The target is endoribonuclease YbeY from Desulfobacterales.

Target sequence: MDQIQTTARELLNALDKAEAELSLVVTDDEHIAEINRQYLKRSGPTNVIAFPMGDPEFPEVQPELLGDVIISLQTAEKEAVDAGYPVAERFTELLIHGILHLLGYDHETNDADARQMAEKSRVLTDHLKKTNLPENPGQMIAPV

Starting minibinder sequence: MNPIFITIPPERPRRLSFREFLEMLAVIFRVYARRLRRAGSEIFPILFLRRVERVIERYIEANRQ

A model of the two together, with the target as the first chain:
Amino acid sequence: MDQIQTTARELLNALDKAEAELSLVVTDDEHIAEINRQYLKRSGPTNVIAFPMGDPEFPEVQPELLGDVIISLQTAEKEAVDAGYPVAERFTELLIHGILHLLGYDHETNDADARQMAEKSRVLTDHLKKTNLPENPGQMIAPV
Amino acid sequence: MNPIFITIPPERPRRLSFREFLEMLAVIFRVYARRLRRAGSEIFPILFLRRVERVIERYIEANRQ
């Protein structure tokens, strides 16, 4: 828990959002699939869902209320195992993905937007690896 | 599993005027009113209450007279 909060704060600071508040929900495939169906009209589970704090009638009234990121730890674990690397690294990738969506990045509209989002994700991942490696063996991995 | 709720507070919270405090509450209420009407998921009522509590705590702490 403390490592997740520290990582998220470092990401927000790197994105020049030190004044922003983020809500994070960590859940499983069953809960996230229900949310996916009910709110996004999509079937099945997904790895991460982002809910921006926007109001179409009053757009961007308070930029400090970023929104909610919901991550399935179950999917994160499956993806990490399949790819052969640590669950904590995959969780961090999904967290970055969710935060970037809240900030307006998109990977579904066109290739240029997808490349921009992927490049930003890579830069943030590299930033975290550099800041988390030297002295703390308990690093980015948070127990669940 | 039971959902785990984690708030990442602002590192340098801005001092809110009373008007800004009310505007934050209004946004939270309108956004979550739409979400609460759509589904019975227990996640969104909890997120709503947590957001309201956080804005109140920020206002009281940051705007002490």

All structures and binding effects here are computational predictions, not experimental measurements.

## Trial 1

Q: Binder Arg38, in the first helix, rests against target Tyr39. Is Arg38 to Trp predicted to weaken or strengthen the association?

A: Neither, so the starting design remains the baseline, the best design so far. Tryptophan also rests on target Tyr39, apparently offering no more than arginine does.

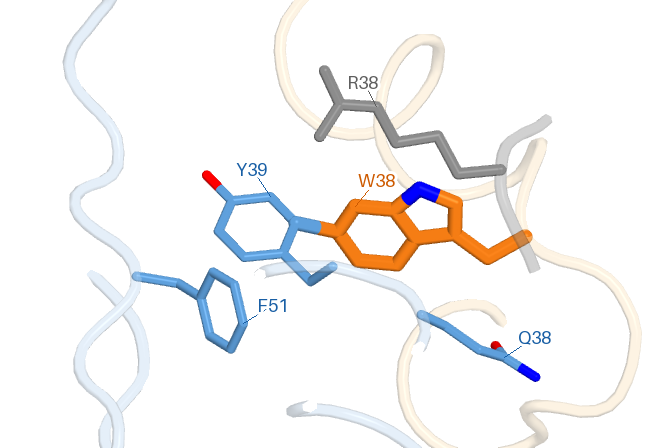
Arg38 to Trp, with the old side chain gray, the new one orange, and target Gln38, Tyr39 and Phe51 blue. Only one of the repeated predictions is pictured each time, with dashes for its possible hydrogen bonds; a bond that most other predictions lack is treated as absent in the text.

## Trial 2

Q: Binder Met24 touches target Gln62, Glu64 and Leu65, while binder Leu47 touches target Val25 and Asp68. Do Met24 to Asn and Leu47 to Tyr weaken predicted binding?

A: Yes, and both are discarded. Asn24 meets target Pro63 and hydrogen-bonds to the Glu64 backbone, while Tyr47 trades target Asp68 for Ile70. Lost nonpolar contact with target Leu65 or the ring's bulk could be responsible.

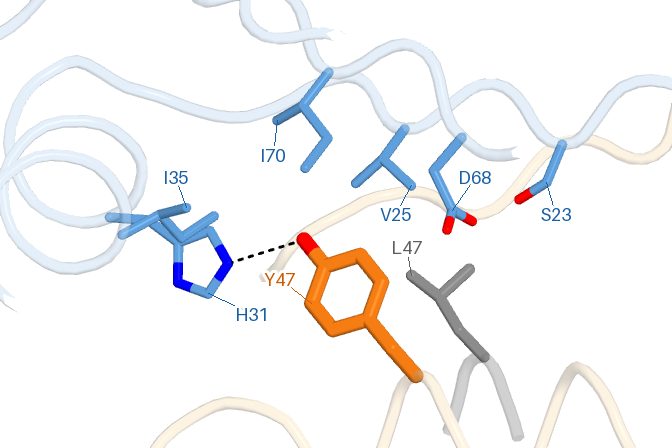
Leu47 to Tyr, with target Val25, Asp68 and Ile70.

## Trial 3

Q: Binder Arg35 lies against target Tyr39 and Phe51, hydrogen-bonds to the Pro52 backbone and forms a salt bridge with Asp68. Say we engineer in Arg35 to Glu: gain, loss or no real change in predicted binding?

A: Loss, so Arg35 stays. Of those target partners, Glu35 keeps only Tyr39. A shorter, negative side chain probably suits this spot poorly because it cannot pair with target Asp68.

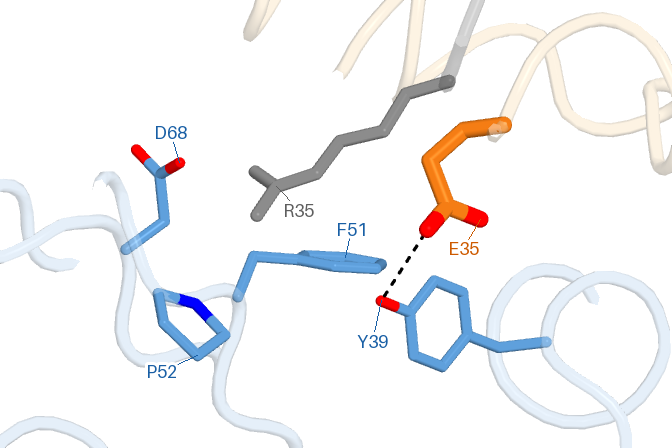
Arg35 to Glu, with target Tyr39, Phe51, Pro52 and Asp68.

## Trial 4

Q: Binder Ile8, on the strand, sits among target Ala8, Arg9 and Leu22, and binder Ile28 touches target Leu65. Do Ile8 to Leu and Ile28 to His improve predicted binding over the baseline?

A: No, it is on a par, and neither is kept. Leu8 preserves the backbone hydrogen bond to target Leu22 and also reaches Gln5 and Leu12. His28 adds target Met53. Contacts lost elsewhere may offset these additions.

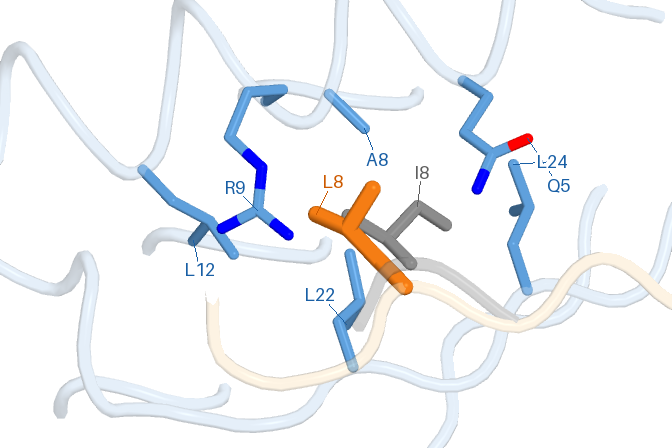
Ile8 to Leu, with target Gln5, Ala8, Arg9, Leu12 and Leu22.

## Trial 5

Q: Binder Val27 touches target Met53 and Val61, while binder Arg35 and Arg51 form salt bridges with target Asp68. Do Val27 to Ala, Arg35 to Leu and Arg51 to Glu weaken or strengthen the modelled association?

A: They weaken it and are dropped. Ala27 only grazes target Met53, the bridges vanish, and Glu51 sits near the target's negative Glu21 and Asp68. Charge mismatch is a likely cause, though no substitution is isolated.

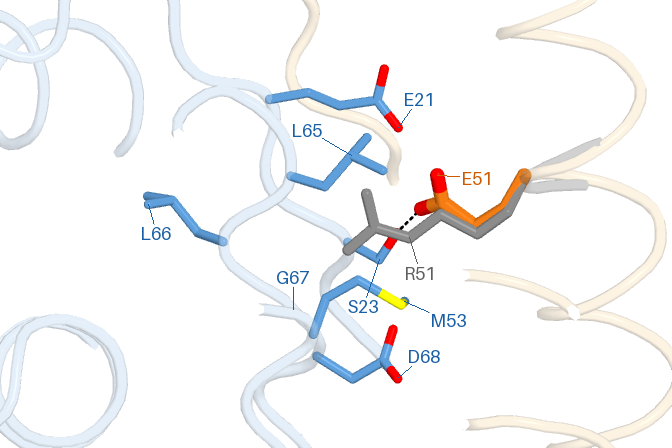
Arg51 to Glu, with target Glu21, Ser23, Met53 and Asp68.

## Trial 6

Q: Binder Pro10 touches target Glu19 and Glu21, binder Met24 touches target Gln62, Glu64 and Leu65, and binder Arg35 pairs with target Asp68. Do Pro10 to Arg, Met24 to Arg and Arg35 to Leu weaken predicted binding?

A: Yes, greatly, and the baseline stands. Arg10 and Arg24 form salt bridges with target Glu19 and Glu64 respectively, but Leu35 retains only target Tyr39. The new pairs apparently cannot make up for losses around target Asp68 and Leu65.

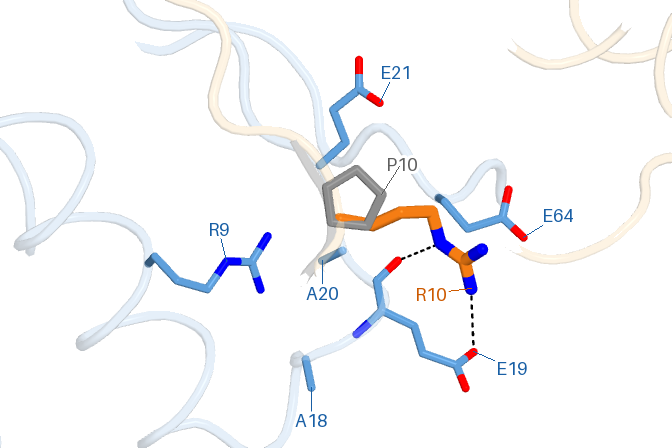
Pro10 to Arg, with target Glu19, Glu21 and Glu64.

## Trial 7

Q: Binder Ile8 sits against target Ala8, Arg9 and Leu22, binder Arg34 pairs with target Asp55, and binder Leu47 touches target Val25 and Asp68. Say we introduce Ile8 to Lys, Arg34 to Tyr and Leu47 to Met: predicted gain, loss or no real change?

A: A large loss, so none is kept. The variant cannot be placed reliably on the target, leaving no contacts to interpret. Putting lysine's charge into a largely nonpolar site is one plausible cause.

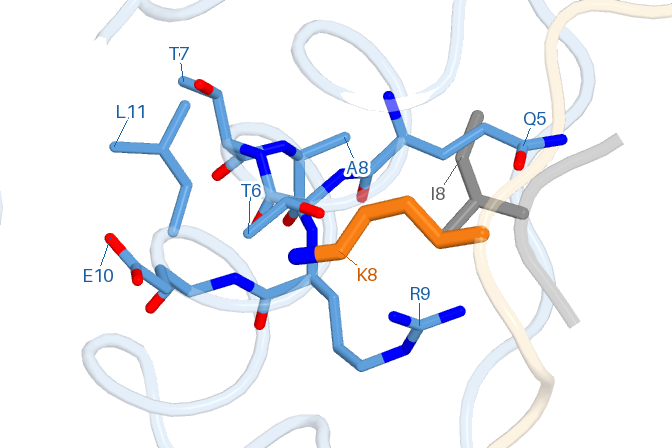
Ile8 to Lys, overlaid on the baseline's pose, with target Gln5, Ala8 and Arg9.

## Trial 8

Q: Binder Gly40, in the loop between the helices, has no lasting target contact. Does Gly40 to Pro improve predicted binding over the baseline?

A: Yes, and Pro40 joins the baseline. It only brushes target Gln38, so direct contact explains little. Proline restricts backbone motion and may steady the loop that positions the helices.

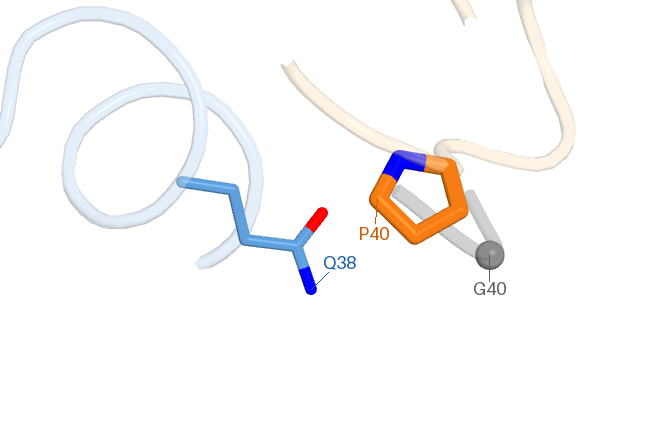
Gly40 to Pro, with target Gln38.

## Trial 9

Q: Binder Phe5, on the strand, leans on target Val25. Does Phe5 to Met weaken or strengthen the computed association?

A: Neither, and Phe5 stays. Methionine makes only glancing contact with target Leu24 and Val25, which suggests that the ring is dispensable.

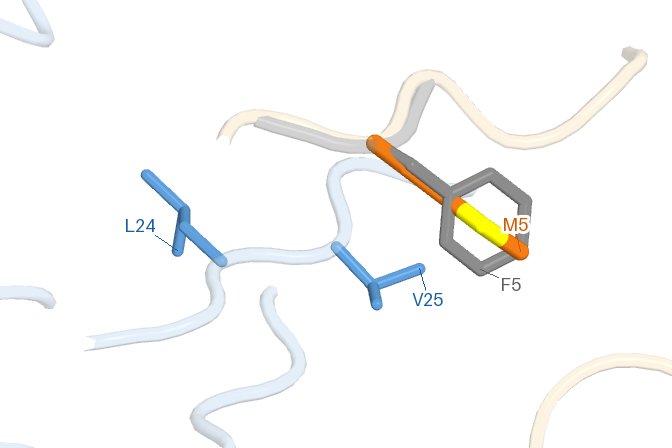
Phe5 to Met, with target Leu24 and Val25.

## Trial 10

Q: Binder Met24 now lies against target Val61, Glu64 and Leu65. Does Met24 to Ser weaken predicted binding?

A: No, binding looks unaffected, and Met24 remains. Serine scarcely reaches target Val61, Gln62 and Leu65, but binder Val27 picks up contact with target Leu65, perhaps compensating.

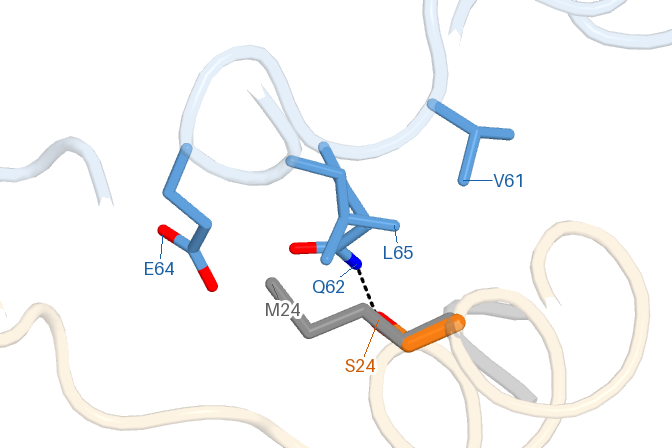
Met24 to Ser, with target Val61, Gln62, Glu64 and Leu65.

## Trial 11

Q: Binder Arg12 shares a backbone hydrogen bond with target Ala18, binder Ala39 touches target Gln38 and Tyr39, and binder Ile43 touches target Ile35 and Ile70. Say we make Arg12 to Met, Ala39 to Leu and Ile43 to Val: predicted gain, loss or no real change?

A: Loss, so the baseline is unchanged. Met12 and Leu39 keep the same partners, while Val43 only skims target His31, Ile35 and Ile70. Looser packing there may be the cost, though the other substitutions could contribute.

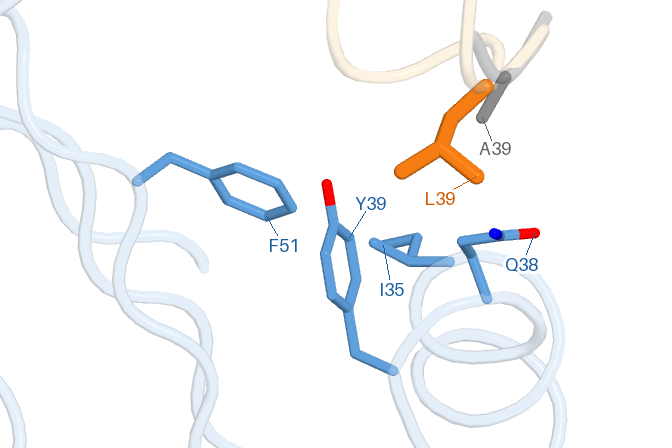
Ala39 to Leu, with target Gln38 and Tyr39.

## Trial 12

Q: Binder Thr7 touches target Glu21 and hydrogen-bonds through its backbone to target Gln5. Binder Val27 touches target Asp55, Phe58 and Val61. Do Thr7 to Ser and Val27 to Asp improve on the baseline's predicted binding?

A: Yes, and both are carried forward. Ser7 keeps the bond to target Gln5 but leaves Glu21. Asp27 stays against target Val61 and hydrogen-bonds to the Gln62 backbone, and binder Arg14 also bonds to target Gln62. These polar contacts may help, but the credit cannot be divided.

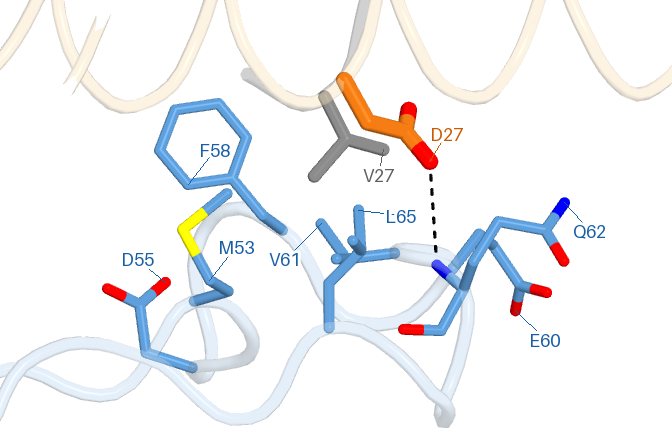
Val27 to Asp, with target Asp55, Phe58, Val61 and Gln62.

## Trial 13

Q: Binder Leu47, in the second helix, sits against target Val25 and Asp68. Does Leu47 to Tyr alone weaken or strengthen the predicted association?

A: It weakens it greatly, so Leu47 stays. Tyrosine keeps those partners and reaches target Ile70, which binder Ile43 no longer touches. The larger, more polar ring probably disturbs a snug fit.

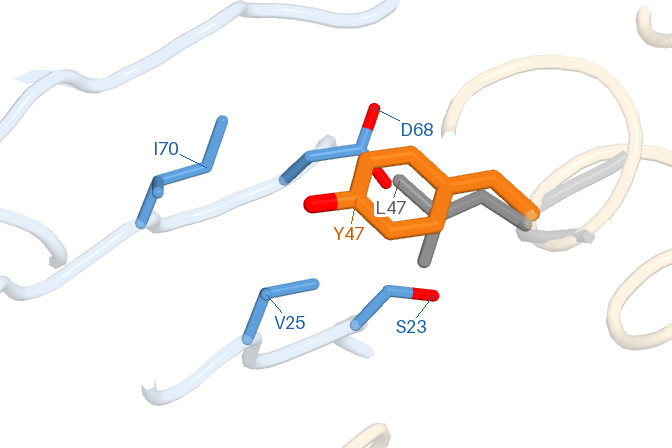
Leu47 to Tyr, with target Ser23, Val25, Asp68 and Ile70.

## Trial 14

Q: Binder Ile4 touches target Met1 and pairs backbone to backbone with target Val26. Does Ile4 to Arg weaken modelled binding?

A: No, binding looks unaffected, and the baseline keeps Ile4. Contact with target Met1 disappears, but the backbone hydrogen bond survives and probably matters more than the side chain.

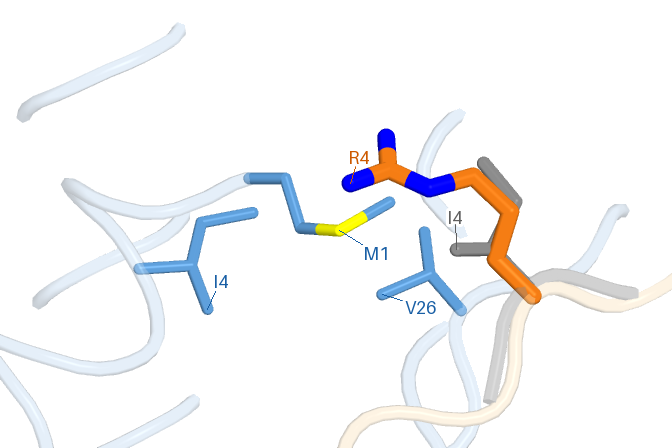
Ile4 to Arg, with target Met1, Ile4 and Val26.

## Trial 15

Q: Binder Pro3 rests on target His31, and binder Leu47 on target Val25 and Asp68. Say we engineer in Pro3 to Arg and Leu47 to Asn: predicted gain, loss or no real change?

A: A large loss, and both are dropped. No dependable bound arrangement emerges. Polar asparagine may be a poor neighbour for target Val25, although losing the proline could also matter.

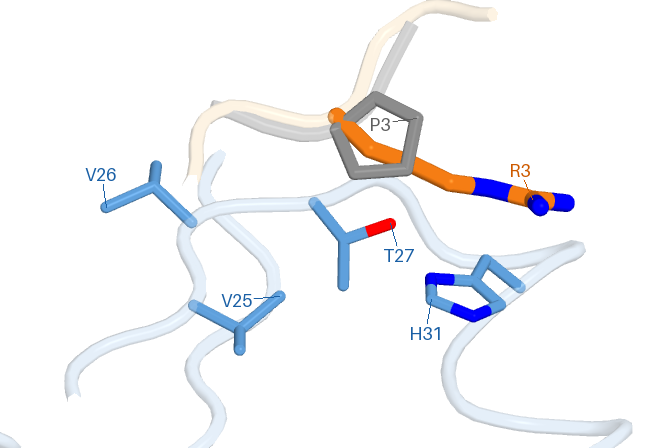
Pro3 to Arg, with target Thr27 and His31.

## Trial 16

Q: Binder Val31, in the first helix, touches target Met53. Does Val31 to Thr improve predicted binding over the baseline?

A: No, it is on a par, and Val31 stays. The similarly shaped threonine keeps target Met53 and hydrogen-bonds to the Gly54 backbone. That bond may only repay the cost of taking a hydroxyl out of water.

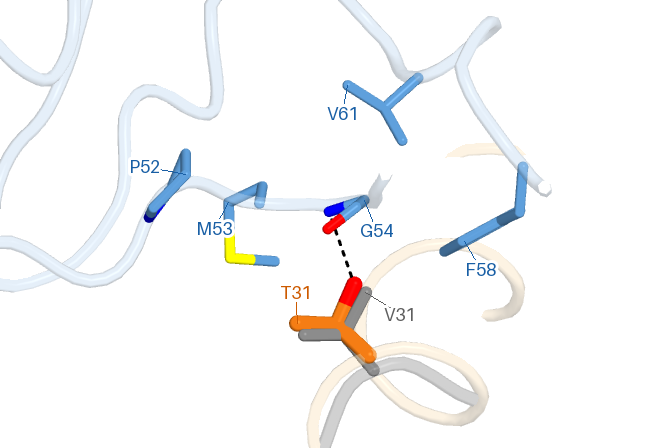
Val31 to Thr, with target Met53 and Gly54.

## Trial 17

Q: Binder Ile4 contacts target Met1 and Val26, binder Val31 touches target Met53, and binder Pro45, in the second helix, has no regular target partner. Do Ile4 to Arg, Val31 to Thr and Pro45 to Leu weaken or strengthen the predicted association?

A: They strengthen it, and all enter the baseline. Arg4 keeps the backbone bond to target Val26, Thr31 bonds to target Gly54, and Leu45 makes no lasting contact. The first two changed little alone, which points to Leu45 or the combination. Replacing proline may stabilize the helix.

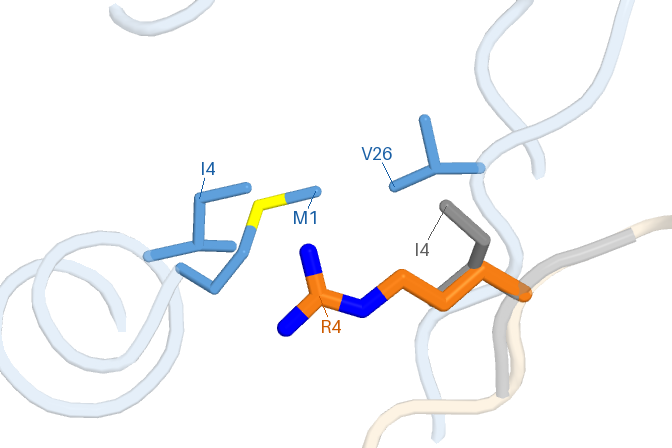
Ile4 to Arg, with target Met1, Ile4 and Val26.

## Trial 18

Q: Binder Asp27 touches target Val61 and hydrogen-bonds to the Gln62 backbone. Does Asp27 to Val weaken predicted binding?

A: No, binding looks unaffected, and Asp27 is retained. Valine lies against target Met53 and Gln62, perhaps replacing lost hydrogen bonds with packing. This cautions against crediting aspartate alone for trial 12.

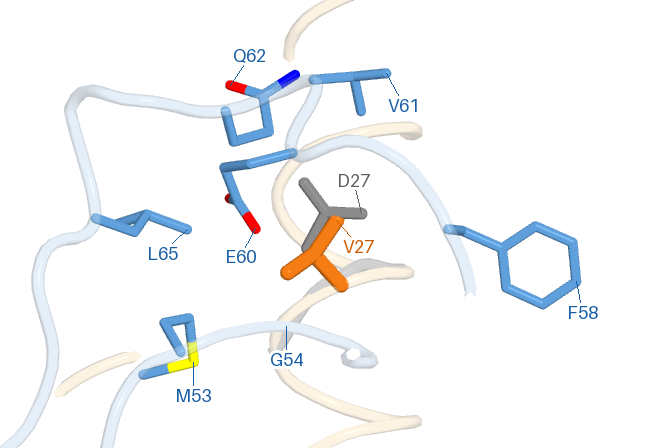
Asp27 to Val, with target Met53, Val61 and Gln62.

## Trial 19

Q: Binder Glu11 touches target Arg9, Asn13 and Ala18, binder Asp27 contacts target Val61 and Gln62, and binder Leu36 grazes target Tyr39. Say we introduce Glu11 to Gln, Asp27 to Pro and Leu36 to Phe: predicted gain, loss or no real change?

A: No real change, and none is kept. Gln11 preserves the backbone bond to target Ala18 and hydrogen-bonds to Asn13. Pro27 lightly brushes target Met53, Gln62 and Leu65, and Phe36 has no consistent contact. These positions seem tolerant, although opposing effects could cancel.

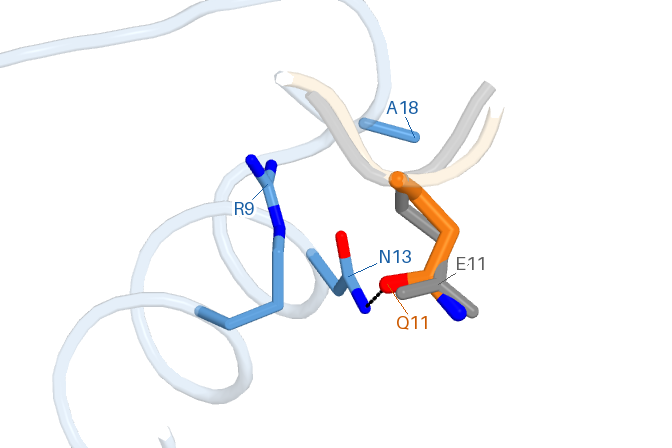
Glu11 to Gln, with target Arg9, Asn13 and Ala18.

## The final design and what the target wants

The best design comes from trial 17 and is predicted to bind far better than the start. It carries Ile4 to Arg, Thr7 to Ser, Val27 to Asp, Val31 to Thr, Gly40 to Pro and Pro45 to Leu.

Final sequence: MNPRFISIPPERPRRLSFREFLEMLADIFRTYARRLRRAPSEIFLILFLRRVERVIERYIEANRQ

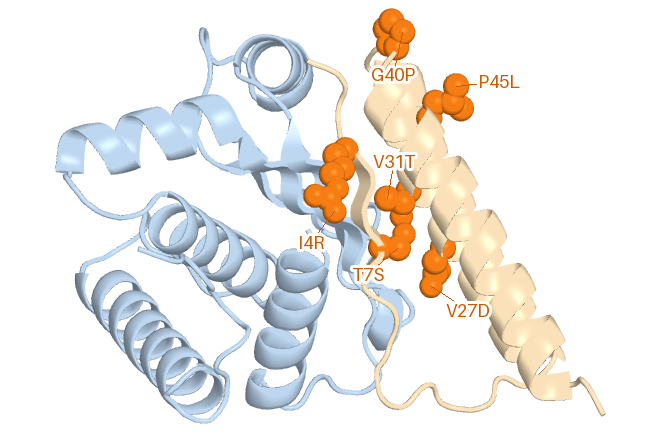
The final complex, with the target pale blue, the binder pale orange and side chains that differ from the start as orange spheres.

The predictions favor a binder strand whose positions 4, 6 and 8 pair through the backbone with target Val26, Leu24 and Leu22, with aliphatic side chains at 6 and 8. On the helices, they favor arginines at binder positions 35 and 51 facing target Asp68. Beside these, the binder's nonpolar Ile43, Phe44 and Leu47 cover the target patch formed by Val25, Ile35, Tyr39, Phe51 and Ile70. Proline at binder position 40 is favored, and probably leucine at 45, perhaps because they support the fold.

Binder positions 4, 5, 24, 27, 31 and 38 each accept a substitution with little predicted effect. The clearest thing to avoid is tyrosine at binder position 47, followed by glutamate at 35. Lysine at 8, leucine at 35, valine at 43, asparagine or methionine at 47 and glutamate at 51 are also suspect, though each appears only alongside other substitutions.